# Mutating a nanobody against Bacillus subtilis YozK

A methionine, with its flexible, sulfur-bearing side chain, sits on a helix of the DNA repair protein homolog YozK from Bacillus subtilis. This protein, possibly represented here by a single domain, is the target, and the binder is a 126-residue nanobody.

Target sequence: MTDYSQFPRENILCVDMKSFYASVSAVAMGLNPLTCYLAVVGNTDRQGSVVLAASPALKKDFGIKTGSRLFEIPEDPRIYIVNPQMKLFIRVSTEITKLFYRFVPEKCVHTYSID

Starting nanobody: EVQLVESGGGVVQPGGSLRLSCAASGFTFRYHNMHWVRQAPGKGPEWVSSIDGYRGLTLYADSVKGRFTISRDNSKNTLYLQMNSLRPEDTALYYCARTDDIFFDPDEILAAIDYSSQGTLVTVSS

In silico complex, binder last:
């Protein structure tokens, strides 16, 4: 990525924290983040726990999304359920930020994590 | 209500074999990486082996590689350690442990344990 002040804004990377957590977890487990079924759940020991992030395929094929409850997830051996990996998420977020600085001027880099 | 109960320890001669079991209850076993840890008398805990919950990926400490085999049966909520070619330096209290970390970083596993069993003594002596 280059200085986006010289390019149309549709070239700007936007990273949604919810989708990001599922993708990072999938990659860390050696899974394809686009095709795998993976949910990040706040506390896997509690069936009422909230899904914090869901892989795209899990949303599409099973209807499981952010805000779903653990008990709504089918007992399907293809579905990976993990706790939040905060050390991993922070490390990867830092590396992505370093990557942005290599492609765009520092003054053009903004935090995309949310909210 | 999470419980880990191990069994299978005992006294064995050098070169012998033992199989440890760890029965898990109070949680969904397949969601969690499981580990064996040992502690020799007068020493700190030493990570021995790990197995993930989904695909059976295994890791071993260099000191036991080729002699110990970790396995799990998710349908029985049970973790195993087959210990072959036992040596006197394998003498220790062995316990099973759970983490929710999806990495197998031996330097961090001991700090990431959220539940462990009480341990079963393995003594290797002639």
């Amino acid at each position: 990525m280059t200085d986006y002040s010289q390019f149309p804004r549709e070239n700007i990377l936007c990273v949604d924290m919810k989708s990001f957590y599922a993708s990072v977890s999938a990659v860390a487990m050696g899974l394809n983040p686009l095709t795998c079924y993976l949910a990040v759940v706040g506390n896997t020991d509690r069936q009422g726990s909230v899904v914090l992030a869901a892989s795209p395929a899990l949303k599409k094929d099973f209807g499981i999304k952010t805000g779903s409850r653990l008990f709504e997830i089918p007992e399907d051996p293809r579905i990976y359920i993990v706790n939040p990996q905060m050390k991993l998420f922070i490390r990867v977020s830092t590396e992505i930020t370093k990557l942005f600085y290599r492609f765009v001027p520092e003054k053009c880099v903004h935090t995309y994590s949310i909210d | 209500e999470v419980q880990l109960v191990e069994s299978g320890g005992g006294v064995v001669q050098p070169g012998g074999s033992l199989r440890l079991s760890c029965a898990a209850s109070g949680f969904t076993f397949r969601y969690h990486n499981m580990h064996w840890v040992r502690q020799a008398p007068g020493k700190g805990p030493e990570w021995v082996s790990s197995i993930d919950g989904y695909r059976g990926l295994t890791l071993y400490a260099d000191s036991v590689k080729g002699r110990f085999t970790i396995s799990r049966d998710n349908s029985k909520n049970t973790l195993y350690l087959q210990m072959n070619s036992l040596r006197p330096e394998d003498t220790a209290l062995y316990y099973c442990a759970r983490t929710d970390d999806i990495f197998f970083d031996p330097d961090e596993i001991l700090a990431a344990i959220d539940y462990s069993s009480q341990g079963t003594l393995v003594t290797v002596s002639s």

All structures and binding effects here are computed, and none is measured. A script chooses each step's mutations and applies them to the best design so far, called the template. Numbering is sequential along each chain and follows no antibody scheme. Mutations always belong to the binder.

## Step 1: F103T+A112S

Both positions lie in CDR3, the third binding loop. The starting design cannot be placed reliably on the target, so their original contacts are unknown. The predicted binding call is a gain, and this variant becomes the template.

T103 grazes target A28 and L88, while S112 makes no lasting contact. A smaller residue at 103 may let the loop settle, but neither mutation is tested alone.

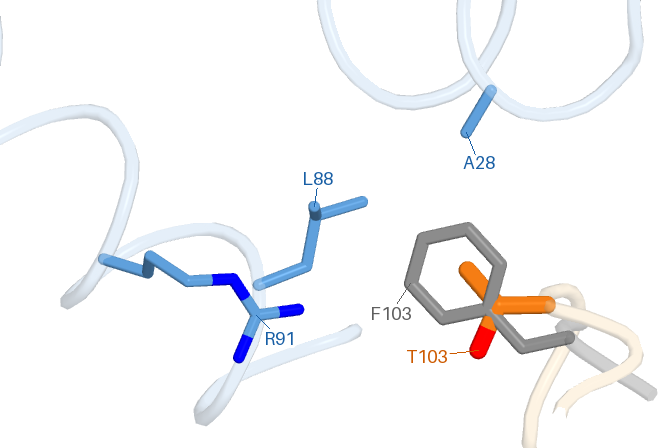
F103T beside target A28, L88 and R91, with the old side chain gray, the new one orange and target residues blue. Each close-up shows one of several predicted models, with close polar atoms joined by dashes; the discussion ignores those that don't recur across predictions.

## Step 2: L57I

L57, in CDR2, has no stable target partner. With L57I in place, the binder is predicted to roughly match the template, which stays. I57 is equally unengaged, and binder R55 loses its packing against target Y80 at no apparent cost.

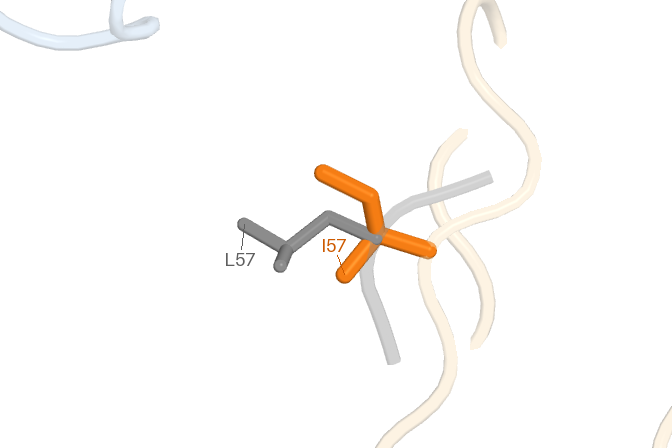
L57I, with no target residue near enough to draw.

## Step 3: D114K

D114, late in CDR3, makes no consistent contact. The D114K variant is predicted to bind much more strongly and becomes the template.

K114 only brushes target D45, and binder D100 loses a hydrogen bond to target N83. With so little direct contact, the gain may come from removing a negative charge near the acidic D45.

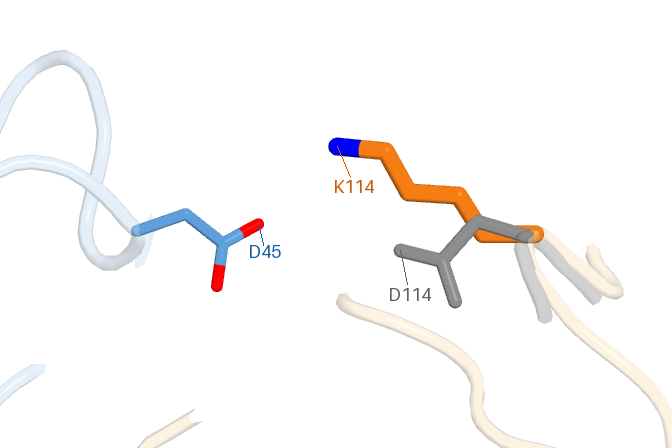
D114K beside target D45.

## Step 4: D107E

D107 in CDR3 does not engage the target. Carrying D107E, the binder is essentially unchanged in modelled binding, and the template stands. The longer acid finds no partner either, which may explain the tie, although binder Y54 loses its packing against target I81.

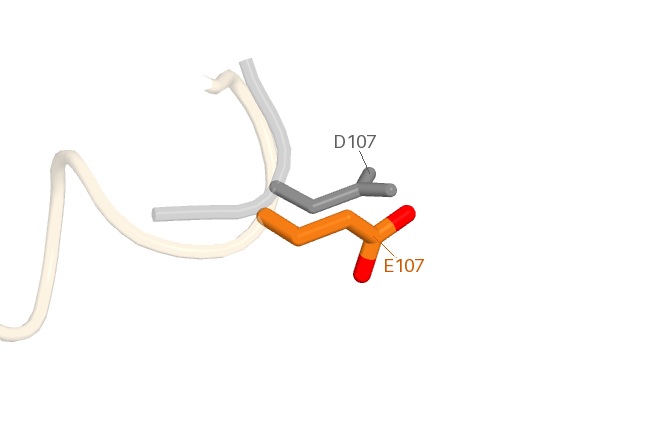
D107E, with no target residue in drawing range.

## Step 5: L57I+E108D+A111S

None of these CDR2 and CDR3 residues holds a contact. Introduced together, the mutations give a slightly improved computed affinity, and all three enter the template. The new side chains also lack stable partners, so contacts do not explain the gain.

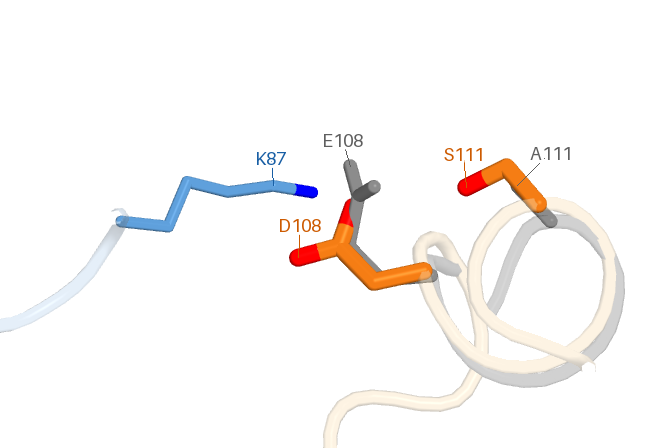
E108D+A111S near target K87.

## Step 6: K114V

K114 lightly touches target D45. The predicted call for K114V is no real change, so lysine stays.

V114 makes no lasting contact. Binder R30 gains a hydrogen bond to the target I79 backbone and binder D108 a salt bridge with target K87, while binder H32 loses its hydrogen bond to target T44. Since neutral valine serves about as well, step 3 probably owes more to removing aspartate than to adding lysine.

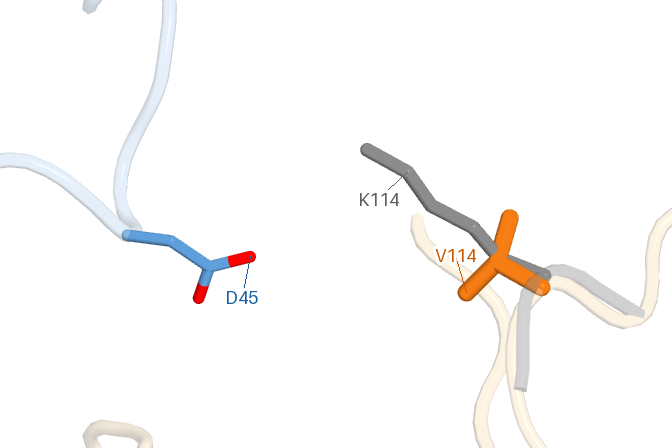
K114V beside target D45.

## Step 7: Y54T+R55G+I102H

In CDR2, Y54 rests against target M29, Y80 and I81 and hydrogen-bonds to the I81 backbone, while R55 lies against M29 and bonds to its backbone. In CDR3, I102 nestles among target S25, A28, M29, V82 and Q85, its backbone bonding to Q85.

With these mutations in place, the binder is predicted to fall far below the template. No reliable pose remains, plausibly because so much nonpolar packing around target M29 goes at once.

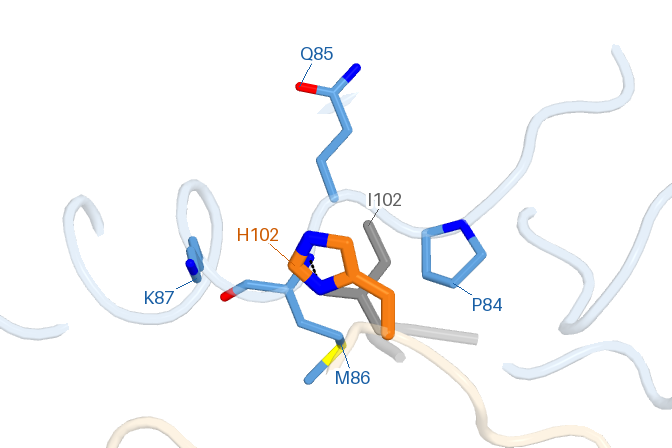
I102H near target P84, Q85, M86 and K87, with the old binder overlaid on the new pose.

## Step 8: Y54V

Y54 spans the target's helix at M29 and its strand at Y80 and I81. The Y54V variant is expected to bind far less strongly and is dropped.

Valine keeps M29 and Y80 but loses both the packing and the hydrogen bond at I81, probably for lack of reach and a hydroxyl. Binder Y31 and H32 also lose target T44, and contacts gained elsewhere do not compensate.

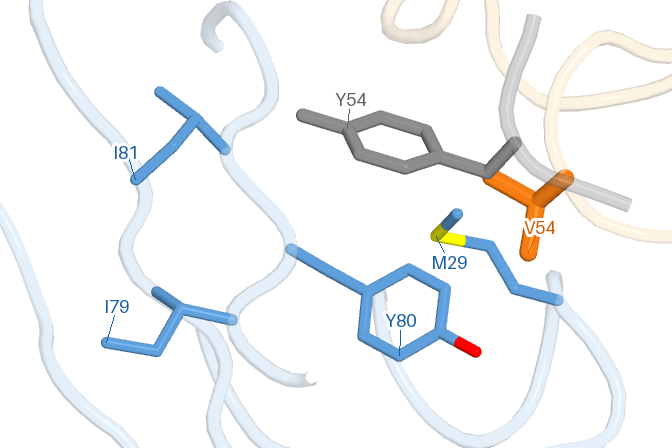
Y54V among target M29, I79, Y80 and I81.

## Step 9: T103I+D105Y+K114V

T103 grazes target A28, D105 has no regular partner, and K114 brushes target D45. Carrying these mutations, the binder is impaired in predicted binding, so the template holds.

I103 presses against target A28 and L88, and Y105 against target R91, while V114 is unengaged. Binder D101 and D108 gain salt bridges with target K87 and R91, respectively. These added contacts leave the loss unexplained.

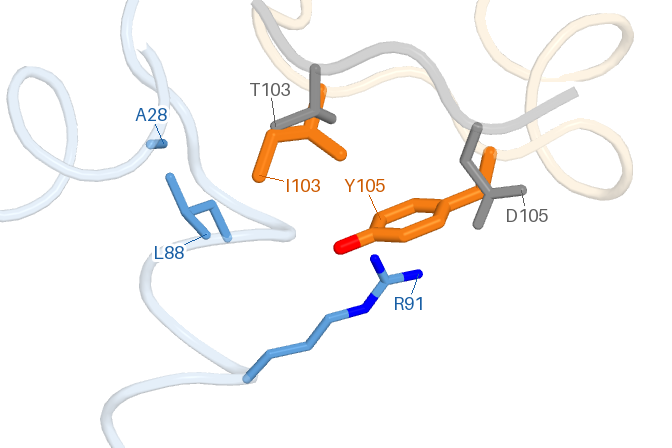
T103I+D105Y beside target A28, L88 and R91.

## Step 10: Y31M

Y31, in CDR1, lies against target T44 and I81. Introduced into the binder, Y31M lowers the computed affinity and is not kept. Methionine reaches the same residues, so the difference may be one of shape, with a flat, rigid ring fitting better than a flexible chain.

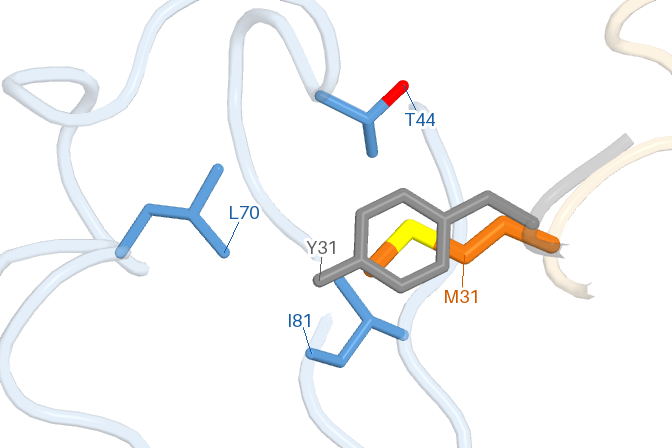
Y31M beside target T44, L70 and I81.

## Step 11: Y54H+R55Y+I102S

All three original residues meet target M29, with Y54 and I102 also reaching the strand. The predicted call is a large loss, and the template stays. The binder has no dependable placement. More polar residues at 54 and 102 may suit this hydrophobic patch poorly, though R55Y could contribute too.

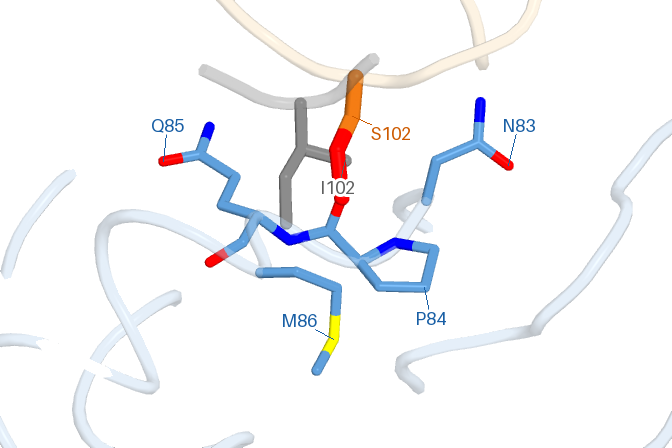
I102S near target N83, P84, Q85 and M86, with the old binder overlaid on the new pose.

## Step 12: T28R+D101S+I102S

T28 in CDR1 skims target Q47, D101 skims target Q85, and I102 sits between the target's helix and strand. With these mutations in place, the binder is predicted to underperform the template by far.

R28 forms a salt bridge with target E75, and S101 a hydrogen bond to Q85. S102 retains target M29, V82 and Q85 but loses S25 and A28. The new polar contacts may be a poor trade for isoleucine's packing against the helix, although I102S is not isolated.

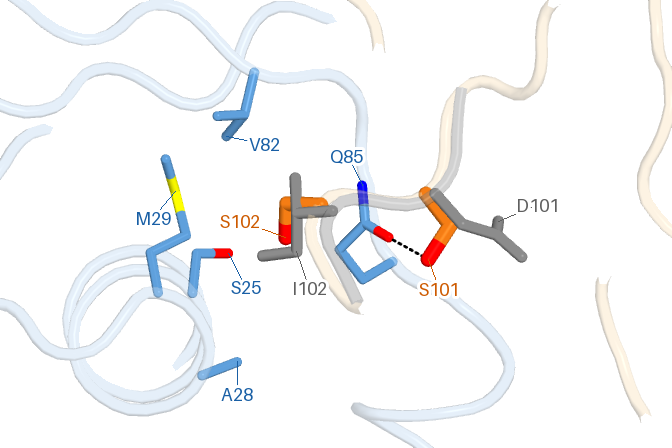
D101S+I102S among target S25, A28, M29, V82 and Q85.

## Step 13: T28H+Y54F

T28 just reaches target Q47, and Y54 supplements its ring packing with a hydrogen bond to the target I81 backbone. The variant is predicted to bind far less strongly and is set aside.

H28 hydrogen-bonds to Q47. F54 keeps target M29 and Y80 but loses I81, and binder Y31 loses target T44. The resemblance to Y54V points to the missing hydroxyl, though T28H may share responsibility.

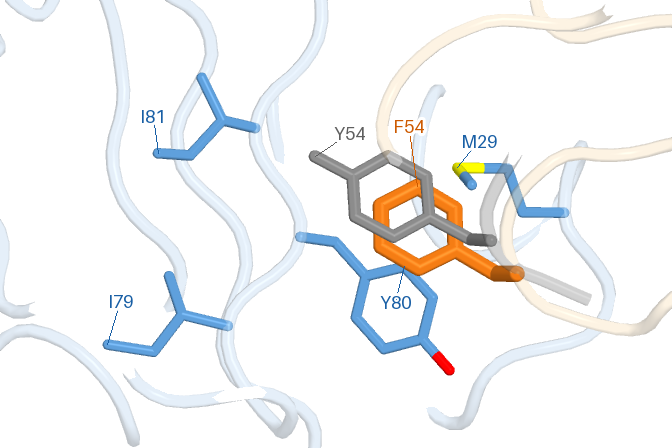
Y54F among target M29, I79, Y80 and I81.

## Step 14: F104I

F104 in CDR3 makes no persistent contact. Carrying F104I, the binder is about unchanged in modelled binding, and phenylalanine stays. Isoleucine is also unengaged, suggesting that this side chain contributes little to the interface.

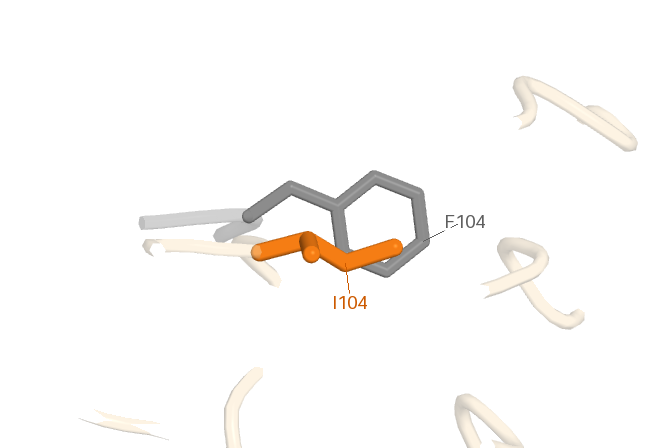
F104I, with no target residue close enough to show.

## Step 15: R30L+Y115N

R30 in CDR1 grazes target I79, and Y115 at the end of CDR3 grazes target D45. Introduced together, the mutations severely compromise predicted affinity and are discarded. No trustworthy pose emerges. Such light contacts do not explain this, although either residue might support loop shape.

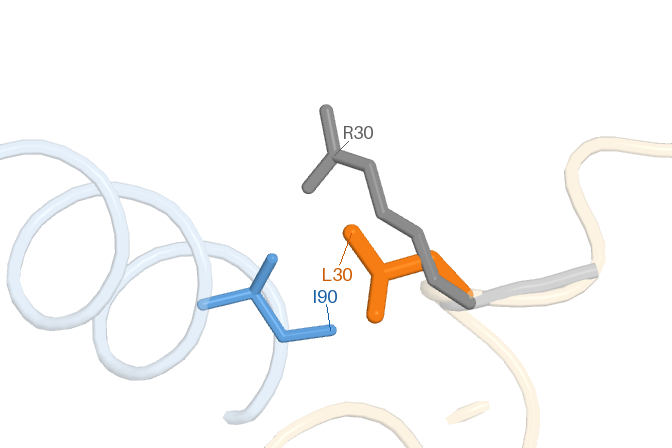
R30L near target I90, with the old binder overlaid on the new pose.

## Step 16: R30L+H32E+I102Y

R30 brushes target I79, H32 hydrogen-bonds to target T44, and I102 fills the space by target A28, M29 and V82. The computed call is a large loss, leaving the template as it is.

The binder cannot be placed reliably. Tyrosine may be too bulky at 102, and E32 could be repelled by target D45, but R30L is also shared with the previous loss.

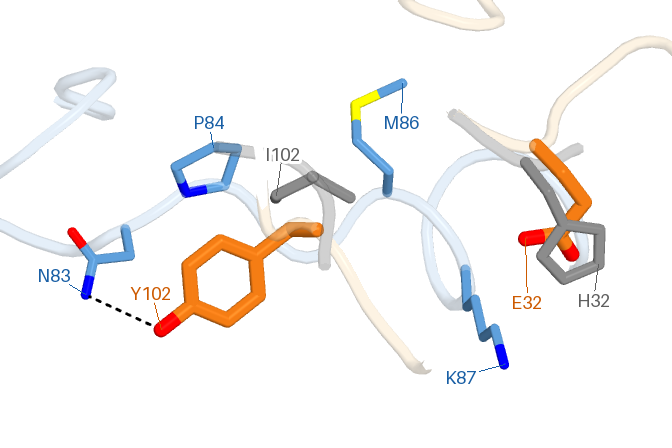
H32E+I102Y near target N83, P84, M86 and K87, with the old binder overlaid on the new pose.

## Step 17: Y54W+R55Y+R98G

Y54 and R55 lie against target M29, while R98, at the base of CDR3, forms a salt bridge with target D45. With these mutations in place, the binder is predicted to trail the template by a wide margin.

No convincing pose remains. Glycine cannot form the salt bridge and may loosen CDR3, but its effect cannot be separated from the CDR2 mutations.

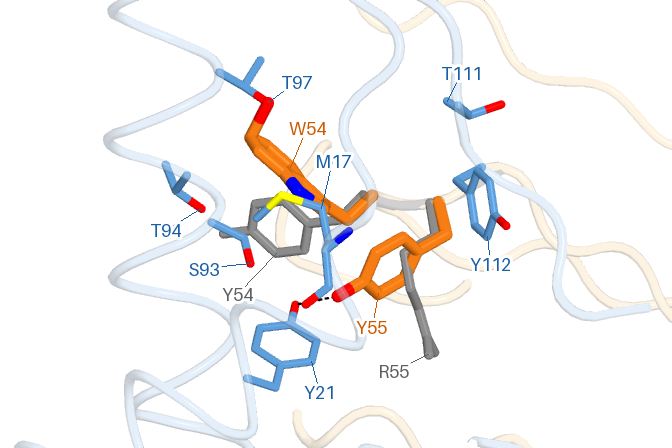
Y54W+R55Y near target M17, Y21, T94 and Y112, with the old binder overlaid on the new pose.

## Step 18: Y54W+T103L+D108E

Y54 contacts target M29, Y80 and I81, T103 skims target A28, and D108 has no stable partner. The variant is predicted to bind slightly less strongly and is not adopted.

W54 lacks the hydrogen bond but covers target M29, I79, Y80 and I81. L103 rests on A28, and E108 grazes target R91. Unlike valine and phenylalanine, tryptophan keeps the I81 packing, which may soften the loss. Y54W alone is thus unlikely to explain step 17.

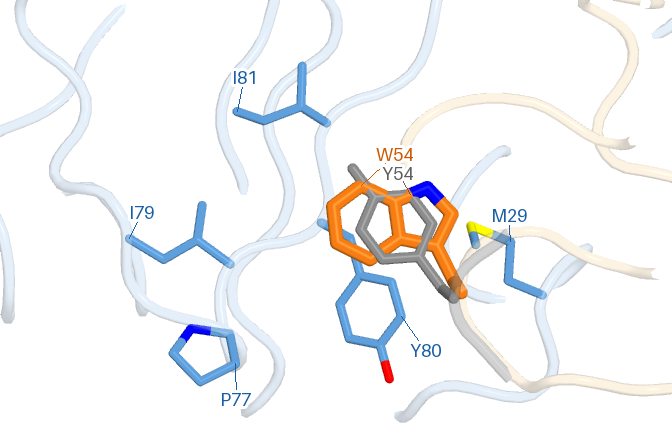
Y54W among target M29, P77, I79, Y80 and I81.

## The resulting design

The best design is the template from step 5, carrying L57I+F103T+E108D+A111S+A112S+D114K. It is predicted to bind far better than the start, with moderate confidence in the modelled interface.

Final sequence: EVQLVESGGGVVQPGGSLRLSCAASGFTFRYHNMHWVRQAPGKGPEWVSSIDGYRGITLYADSVKGRFTISRDNSKNTLYLQMNSLRPEDTALYYCARTDDITFDPDDILSSIKYSSQGTLVTVSS

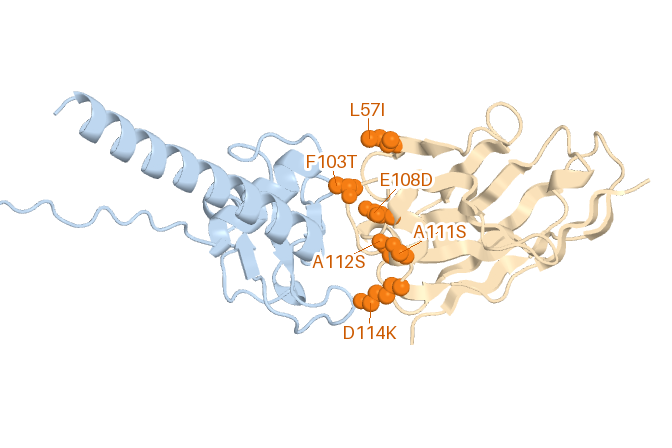
The final complex, with the target pale blue, the binder pale orange and side chains that differ from the start as orange spheres.

## What YozK wants from a binder

The predictions favor hydrophobic packing around target M29 and the neighboring strand, secured by hydrogen bonds. Binder position 54 does best with tyrosine, which both packs against target I81 and bonds to its backbone, and position 31 prefers tyrosine to methionine. Isoleucine appears to suit 102, although it is only ever replaced alongside other residues.

Polar contacts surround this core, none tested by a single mutation. Binder H32 bonds to target T44, binder R55 to the target M29 backbone, and the binder D100 backbone to target Q85, while binder R98 pairs with target D45. Near that aspartate, binder position 114 does about equally well with lysine or valine.

The predictions argue against aspartate at 114, against side chains at 54 that lose target I81 and, less certainly, against polar or bulky residues at 102. They also disfavor replacing binder R30 and Y115 together, and trading core packing for new contacts at the rim.